# Designing a minibinder against a bacterial ribonuclease HI family protein

The target is a bacterial ribonuclease HI family protein: MSKTPKILIYTDGGSRGNPGPAACAAVVQSADDNQTLIEEGKFLGRATNNVAEYEGVLLGMDLARRLGVRQIEIRSDSELLVRQLMGQYRVKNPGLKPLYDRVREGLGDFDAVEVCHVRREQNVEADRLVNETLDAQRKGGSAPPSGRRTPDSGRGGPFRLK

The starting minibinder is: QSKEAKELYKNYLKYLDKLEKKEKKNLSKFERVVYKIVRLFLKHAYKNGEVVTPEEFEEMFKDRLKSAEKYEKRREKKKDLSQ

Predicted starting complex, target first:
Amino acid sequence: MSKTPKILIYTDGGSRGNPGPAACAAVVQSADDNQTLIEEGKFLGRATNNVAEYEGVLLGMDLARRLGVRQIEIRSDSELLVRQLMGQYRVKNPGLKPLYDRVREGLGDFDAVEVCHVRREQNVEADRLVNETLDAQRKGGSAPPSGRRTPDSGRGGPFRLK
Amino acid sequence: QSKEAKELYKNYLKYLDKLEKKEKKNLSKFERVVYKIVRLFLKHAYKNGEVVTPEEFEEMFKDRLKSAEKYEKRREKKKDLSQ
Repeated sequence: MSKTPKILIYTDGGSRGNPGPAACAAVVQSADDNQTLIEEGKFLGRATNNVAEYEGVLLGMDLARRLGVRQIEIRSDSELLVRQLMGQYRVKNPGLKPLYDRVREGLGDFDAVEVCHVRREQNVEADRLVNETLDAQRKGGSAPPSGRRTPDSGRGGPFRLK
Repeated sequence: QSKEAKELYKNYLKYLDKLEKKEKKNLSKFERVVYKIVRLFLKHAYKNGEVVTPEEFEEMFKDRLKSAEKYEKRREKKKDLSQ
């Protein structure tokens, strides 16, 4: 039972325009030594900032689920999101409610979950990934023409990421 | 931590290092992460004075590799449907 470490999930999301081109990101770290285990950015198409923030949490939870971890702490610099997930603010926005519901339901996949607000200065890695993802979409990847792009629906991140 | 616990921990790390080196270019991105997370779980248990038996180690490693394999199959299946 206690053989799984606690995992930190730094999440972020943002758009250029509100709504506008949007991306989210998650940085999954060991709480024991803050080692980054995996990080991922995801382009969302057009979305609001708050939608992008919630998509970041969903992305991070999905990564943690795939790693088989049972204890997570979600860290977000969105005070609204954190207070909504803690039950301190009601989610009235119909664009956010489905995402909020998916996060709440997904919390049941873990044995322990904490949600913490962090300052923007403490979320720089996730913020960097959001910006890199948005920048890659604007430049069109700049890199190789690499084959047909019809990438499937799930993972539209930068083609030359790594 | 006992001498036996330290020796087991080191042996598990050696096994993972050897296997990862052998499979290096054939590992998917997610499989590479499985090696990282298993090392982390072993370190976490060792630091907390917990002994990971060989059977527990095998289960820990194999279960996560199975999950990675299932994820890749699910991605391939979803990809085919969404063509």

All structures and outcomes here come from computational prediction, not from measurement.

## Helix 3 near target Arg66, helix 2 near target Pro5

The first mutant combines R74E and R75K in binder helix 3, where neither arginine has a steady target contact. Is it predicted to bind more tightly than the starting design?

Result: Yes, it is, and it becomes the current lead. The pose shifts, binder Glu74 forms a salt bridge with target Arg66, and binder Arg64 settles against target Gly68. Binder Lys75 finds no steady partner. The new charge pair probably helps, though this mutant alone cannot separate the two substitutions.

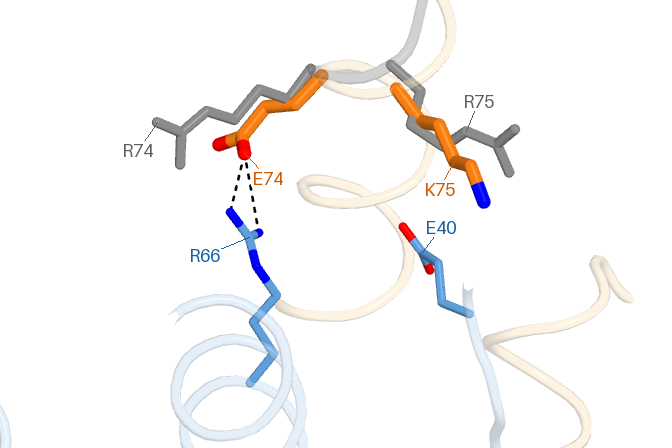
R74E and R75K near target Glu40 and Arg66, with the old binder overlaid on the new pose, old side chains gray, new ones orange and target residues blue. Throughout, dashed lines are the polar contacts of just the one model drawn; the text follows the consensus of the predictions, so the two can differ.

Binder Phe41, in helix 2, rests against target Thr4, Pro5, Gly68 and Val69. Is predicted binding lower or higher after F41G?

Result: Lower, so Phe41 stays. Glycine only grazes target Lys3, Thr4 and Pro5. In the shifted pose, binder Val33 loses target Ile38 and binder Leu40 loses target Ser30. Removing the ring likely costs nonpolar packing that helps seat the helix.

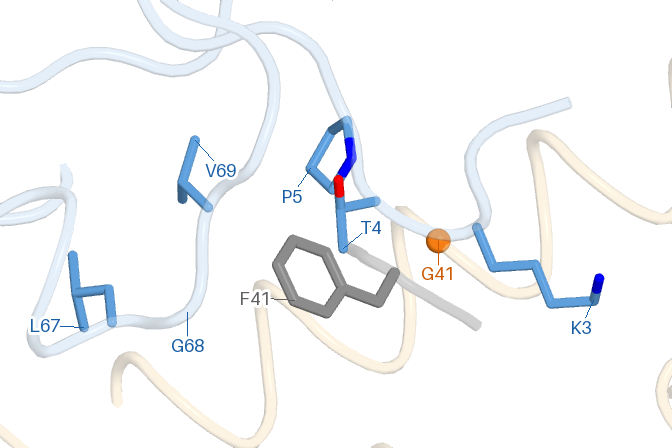
F41G beside target Lys3, Thr4, Pro5, Leu67, Gly68 and Val69.

E74K reverses the charge of the binder glutamate that pairs with target Arg66. How, does it change predicted binding?

Result: It erodes predicted binding, and Glu74 is kept. The pose moves, and binder Lys74 puts a positive charge near target Arg66. Attraction presumably gives way to repulsion, which supports a role for Glu74 in the earlier gain.

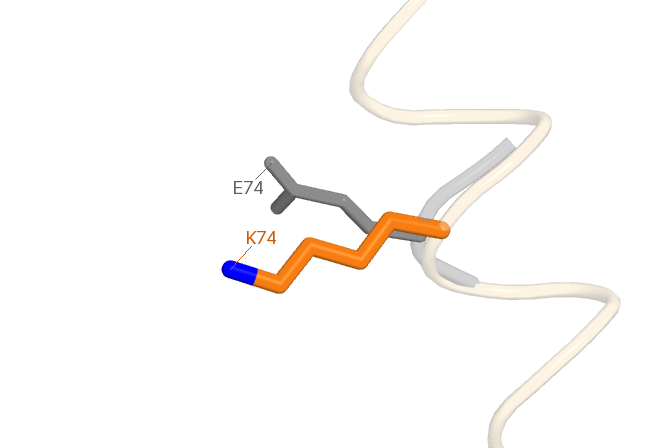
E74K, with the old binder overlaid on the new pose and no target residue near enough to draw.

## Helix 1 and the patch around target Gly68

Binder Tyr12 sits in helix 1 and makes no lasting contact with the target. Does Y12N leave predicted binding unchanged?

Result: Yes, essentially, and the substitution is not adopted. Binder Asn12 has no steady contact either. Elsewhere, binder Arg64 trades hydrogen bonding with the backbone of target Leu67 and Gly68 for that of Arg66, and binder Val33 leaves target Leu67. These rearrangements appear to cost little overall.

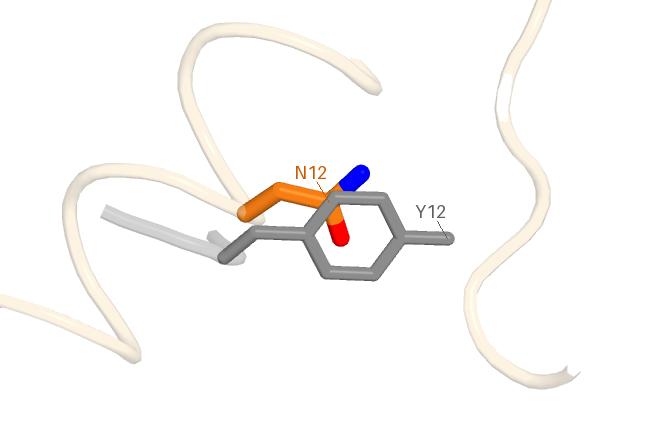
Y12N, with no target residue close enough to be shown.

F41L replaces the binder ring lying against target Thr4, Pro5, Gly68 and Val69 with a branched aliphatic side chain. Would this mutant be expected to bind more weakly than the current lead, or more strongly?

Result: Probably neither; the predictions are roughly equal, and Phe41 remains. In a shifted pose, leucine still covers target Thr4 and Pro5. Set beside the glycine result, this suggests that nonpolar bulk matters here more than aromaticity.

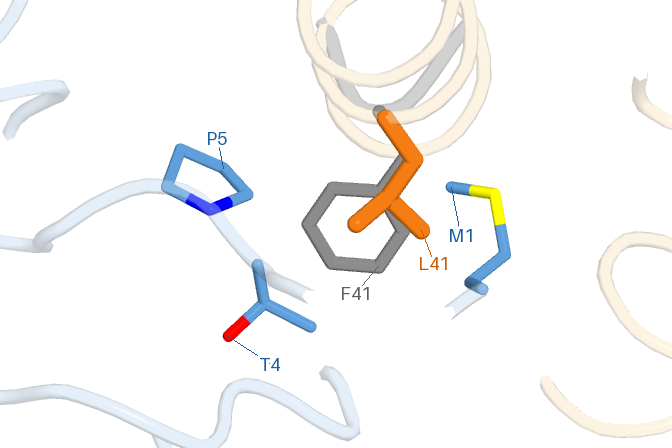
F41L near target Met1, Thr4 and Pro5, with the old binder superposed on the new pose.

Binder Arg64, in helix 3, leans on target Leu67 and Gly68 and hydrogen bonds to their backbone. Is the R64K mutant predicted to bind more tightly than the current lead?

Result: Yes, its modelled binding is tighter, and R64K is carried forward. Binder Lys64 retains only the hydrogen bond to the backbone of target Leu67. The pose shifts, and binder Val33 loses touch with that leucine. The smaller charged group may let the helices sit more comfortably, but the contacts do not explain the gain.

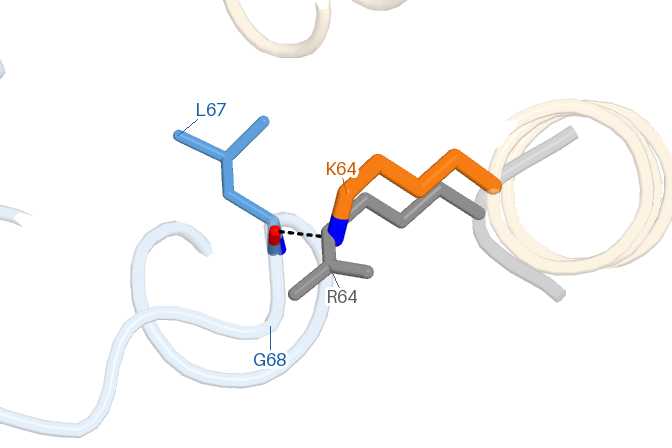
R64K beside target Leu67 and Gly68.

In the current lead, binder Phe41 touches target Met1, Thr4, Pro5 and Val69. Is computed binding lower or higher after F41Y adds a hydroxyl to the ring?

Result: Much lower, so Phe41 is retained. Tyrosine keeps target Thr4 and Pro5 and hydrogen bonds to the backbone of Gly68, but loses Met1 and Val69. Binder Val33 regains target Leu67. Fitting a polar hydroxyl into this site may cost more, in crowding or lost hydration, than the hydrogen bond repays.

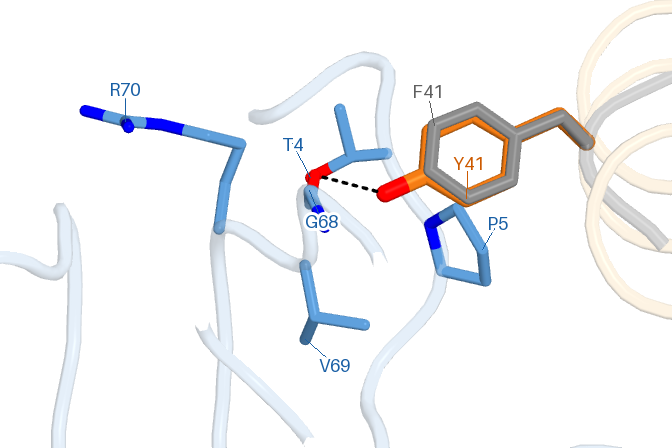
F41Y among target Thr4, Pro5, Gly68, Val69 and Arg70, with the old binder overlaid on the new pose.

## Around target Arg66 and the target's N-terminal loop

Binder Ser67, in helix 3, hydrogen bonds to the backbone of target Arg66. What does S67H do to predicted binding?

Result: It weakens predicted binding, and Ser67 stays. Histidine merely brushes target Arg66, and binder Lys36 comes away from target Leu37. The short serine likely places its hydroxyl at a distance and angle that the larger ring cannot match.

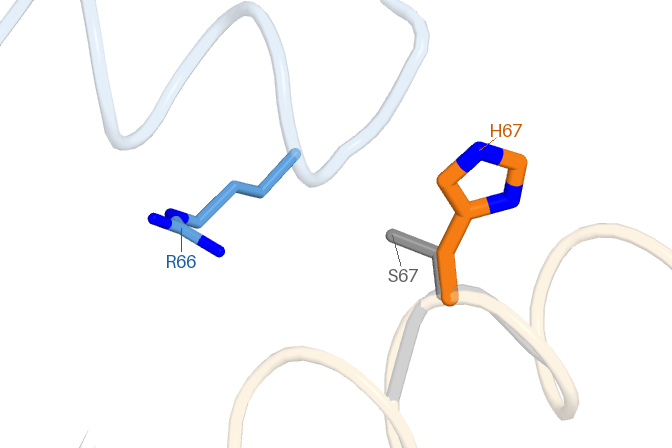
S67H next to target Arg66, with the old binder superposed on the new pose.

In helix 2, binder Leu40 nestles against target Pro5, Ser30 and Leu37, while binder Leu42 just reaches target Met1. Do L40G and L42D together leave predicted binding unchanged?

Result: No, it falls sharply, and both leucines are kept. The mutant cannot be placed reliably on the target, so its contacts are unknown. Glycine removes a packing side chain, aspartate adds a charge, and both favor helices less than leucine does. Either substitution, or both, could be responsible.

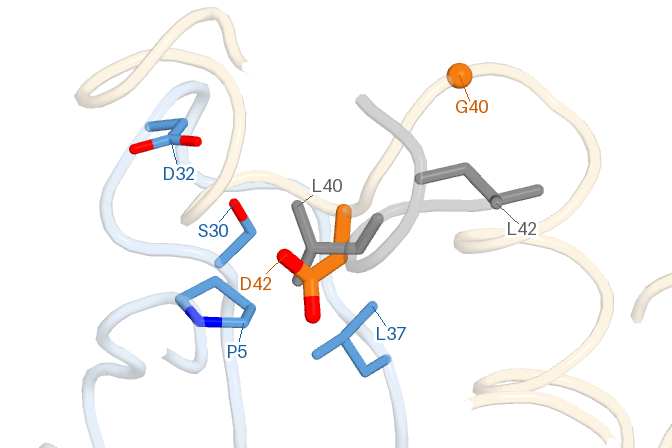
L40G and L42D with target Pro5, Ser30, Asp32 and Leu37, the mutant overlaid on the earlier design's pose.

In helix 3, binder Met60 contacts target Met1, and binder Glu74 forms its salt bridge with target Arg66. Would a mutant with M60F and E74Q be expected to bind more weakly than the current lead, or more strongly?

Result: More weakly, by the prediction, and neither substitution is adopted. Binder Phe60 has no steady target contact, while binder Gln74 holds target Arg66 by a hydrogen bond without charge pairing. Binder Ser67 also loses its bond to that arginine's backbone. Lost packing and lost charge attraction are both plausible causes.

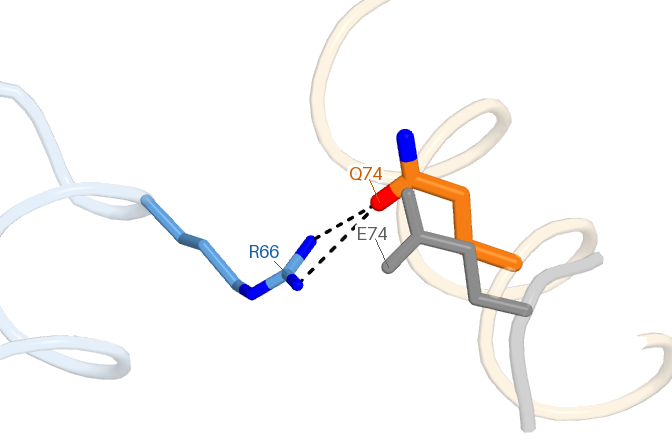
The E74Q substitution beside target Arg66.

Binder Leu40 covers target Pro5, Ser30 and Leu37, and its neighbor Phe41 covers target Met1, Thr4, Pro5 and Val69. Is a mutant with L40S and F41S predicted to bind more tightly than the current lead?

Result: No; predicted binding is far weaker, and the current lead stands. Binder Ser40 keeps only target Pro5, and binder Ser41 hydrogen bonds to the backbone of target Lys3. As the pose shifts, binder Val33, Lys36 and Ile37 lose target Ile38, Leu37 and Leu67, respectively. Binder Val33 picks up target Leu67, and binder Glu56 forms a salt bridge with target Lys3, but these gains apparently cannot replace the large nonpolar side chains.

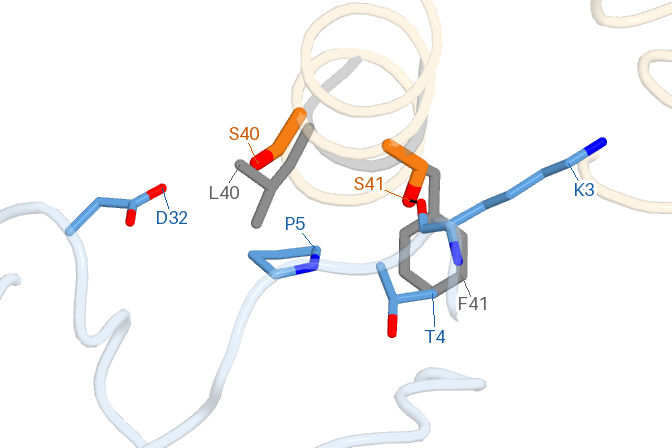
L40S and F41S near target Lys3, Thr4, Pro5 and Asp32, with the old binder overlaid on the new pose.

Binder Tyr71, in helix 3, lies against target Arg66 and hydrogen bonds to target Glu40. Is modelled binding lower or higher after Y71R?

Result: Far lower, so Tyr71 remains. Binder Arg71 makes salt bridges with target Glu40 and Asp62, but also sits close to the positive target Arg66, whose backbone loses its bond to binder Ser67. Repulsion and the loss of ring packing probably outweigh the new charge pairs.

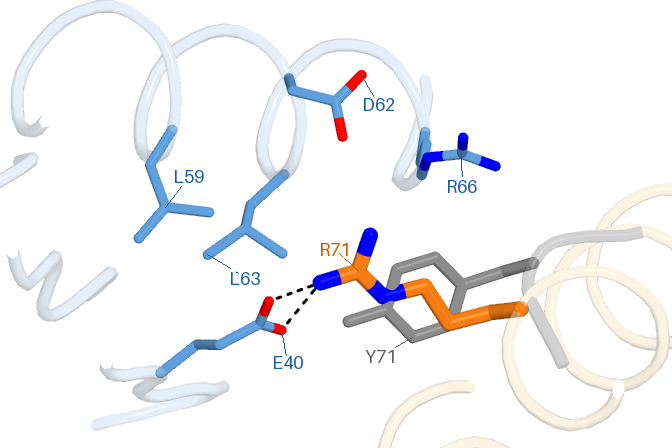
Y71R among target Glu40, Leu59, Asp62, Leu63 and Arg66.

## Along helix 2, from target Ile38 to Pro5

Binder Val33 presses on target Ile38, which lies in a strand. How does trimming it with V33A change predicted binding?

Result: It boosts predicted binding, and this mutant becomes the current lead. Alanine still reaches target Ile38. Binder Lys29 now touches that isoleucine too and forms a salt bridge with target Glu40, while binder Phe30 gains target Leu63. The smaller, helix-favoring residue may let its neighbors approach more closely.

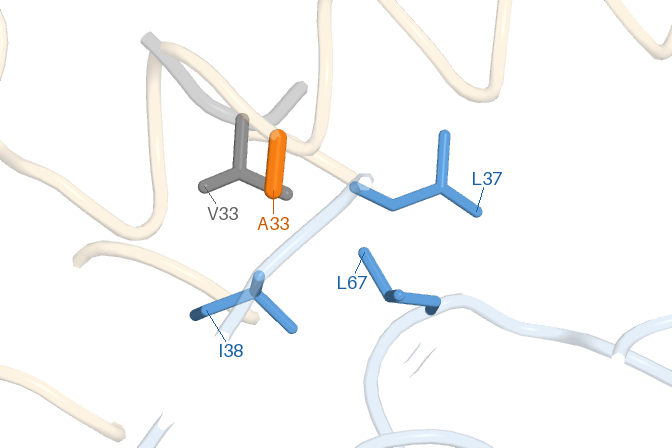
V33A beside target Leu37, Ile38 and Leu67.

Binder Phe30 sits against target Ile38, Leu63, Arg66 and Leu67, whereas binder Asp63, in helix 3, has no steady target partner. Do F30M and D63E together leave predicted binding unchanged?

Result: Yes, it is about the same, and neither is carried forward. Binder Met30 keeps all those contacts except target Leu63, binder Ala33 gains target Leu67, and binder Glu63 remains unengaged. Flexible, nonpolar methionine seems a workable stand-in for the ring, although it is not tested alone.

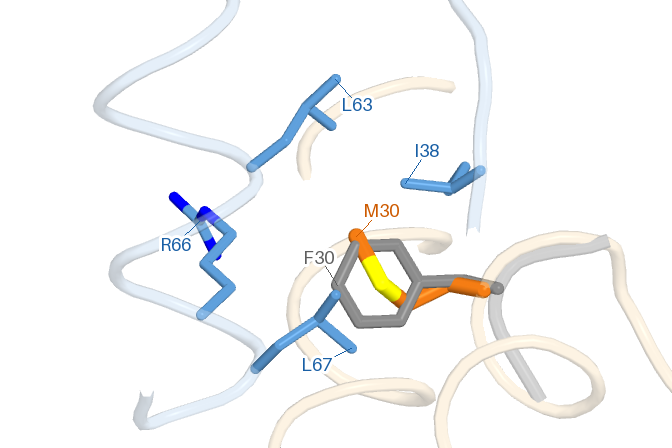
The F30M substitution among target Ile38, Leu63, Arg66 and Leu67.

Binder Phe41 now rests on target Met1 and Pro5. Would the F41P mutant be expected to bind more weakly than the current lead, or more strongly?

Result: Far more weakly, according to the prediction, and Phe41 stays. No dependable bound arrangement emerges. Proline lacks the backbone amide hydrogen that a helix uses, so it likely distorts helix 2 as well as removing the ring's packing.

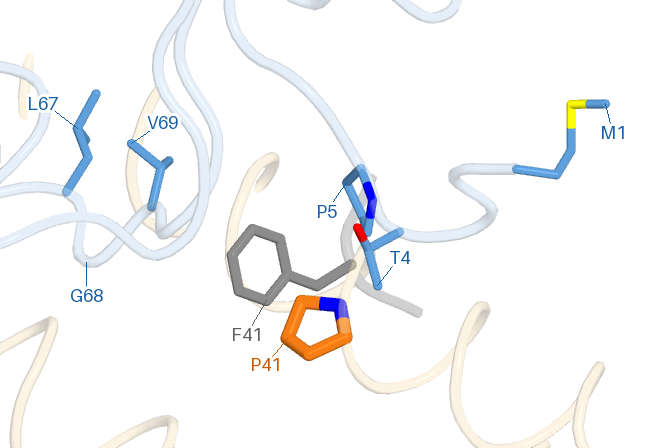
F41P with target Met1, Thr4, Pro5, Leu67, Gly68 and Val69.

## The whole interface

The best design overall carries V33A, R64K, R74E and R75K. It is predicted to bind far better than the starting design, and its interface is modelled with confidence.

Its sequence is: QSKEAKELYKNYLKYLDKLEKKEKKNLSKFERAVYKIVRLFLKHAYKNGEVVTPEEFEEMFKDKLKSAEKYEKEKEKKKDLSQ

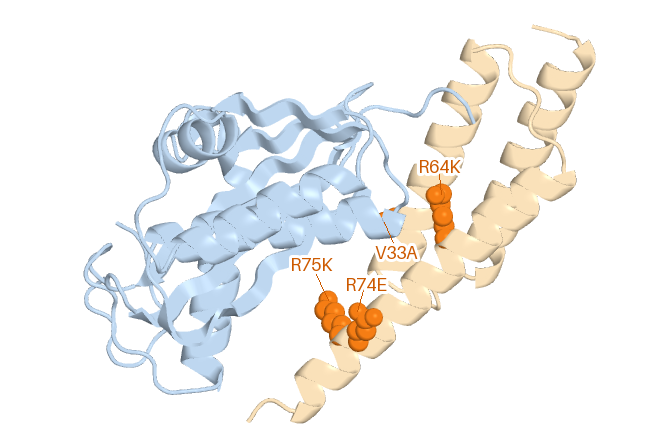
The final complex, with the target pale blue, the binder pale orange and the side chains that differ from the start as orange spheres.

On binder helix 2, the predictions favor large nonpolar side chains at positions 40 and 41, against target Pro5 and its surroundings. Phenylalanine or leucine serves at 41, whereas glycine fares worse and tyrosine and proline far worse. The case for binder Leu40 rests on double substitutions. Near target Ile38 and Leu67, the predictions favor a small alanine at binder position 33, with phenylalanine or perhaps methionine at 30.

On binder helix 3, they favor side chains that complement target Arg66 and its neighbors: Lys64 and Ser67 to hydrogen bond to the target backbone, Tyr71 to lie against the arginine while reaching target Glu40, and Glu74 to supply the opposite charge. Binder Lys29 and Lys75 also pair with target Glu40 in the final model, though neither is tested alone. The predictions disfavor positive charge at binder positions 71 and 74, a bulky histidine at 67, and trading the nonpolar packing of helix 2 for small polar or helix-breaking residues.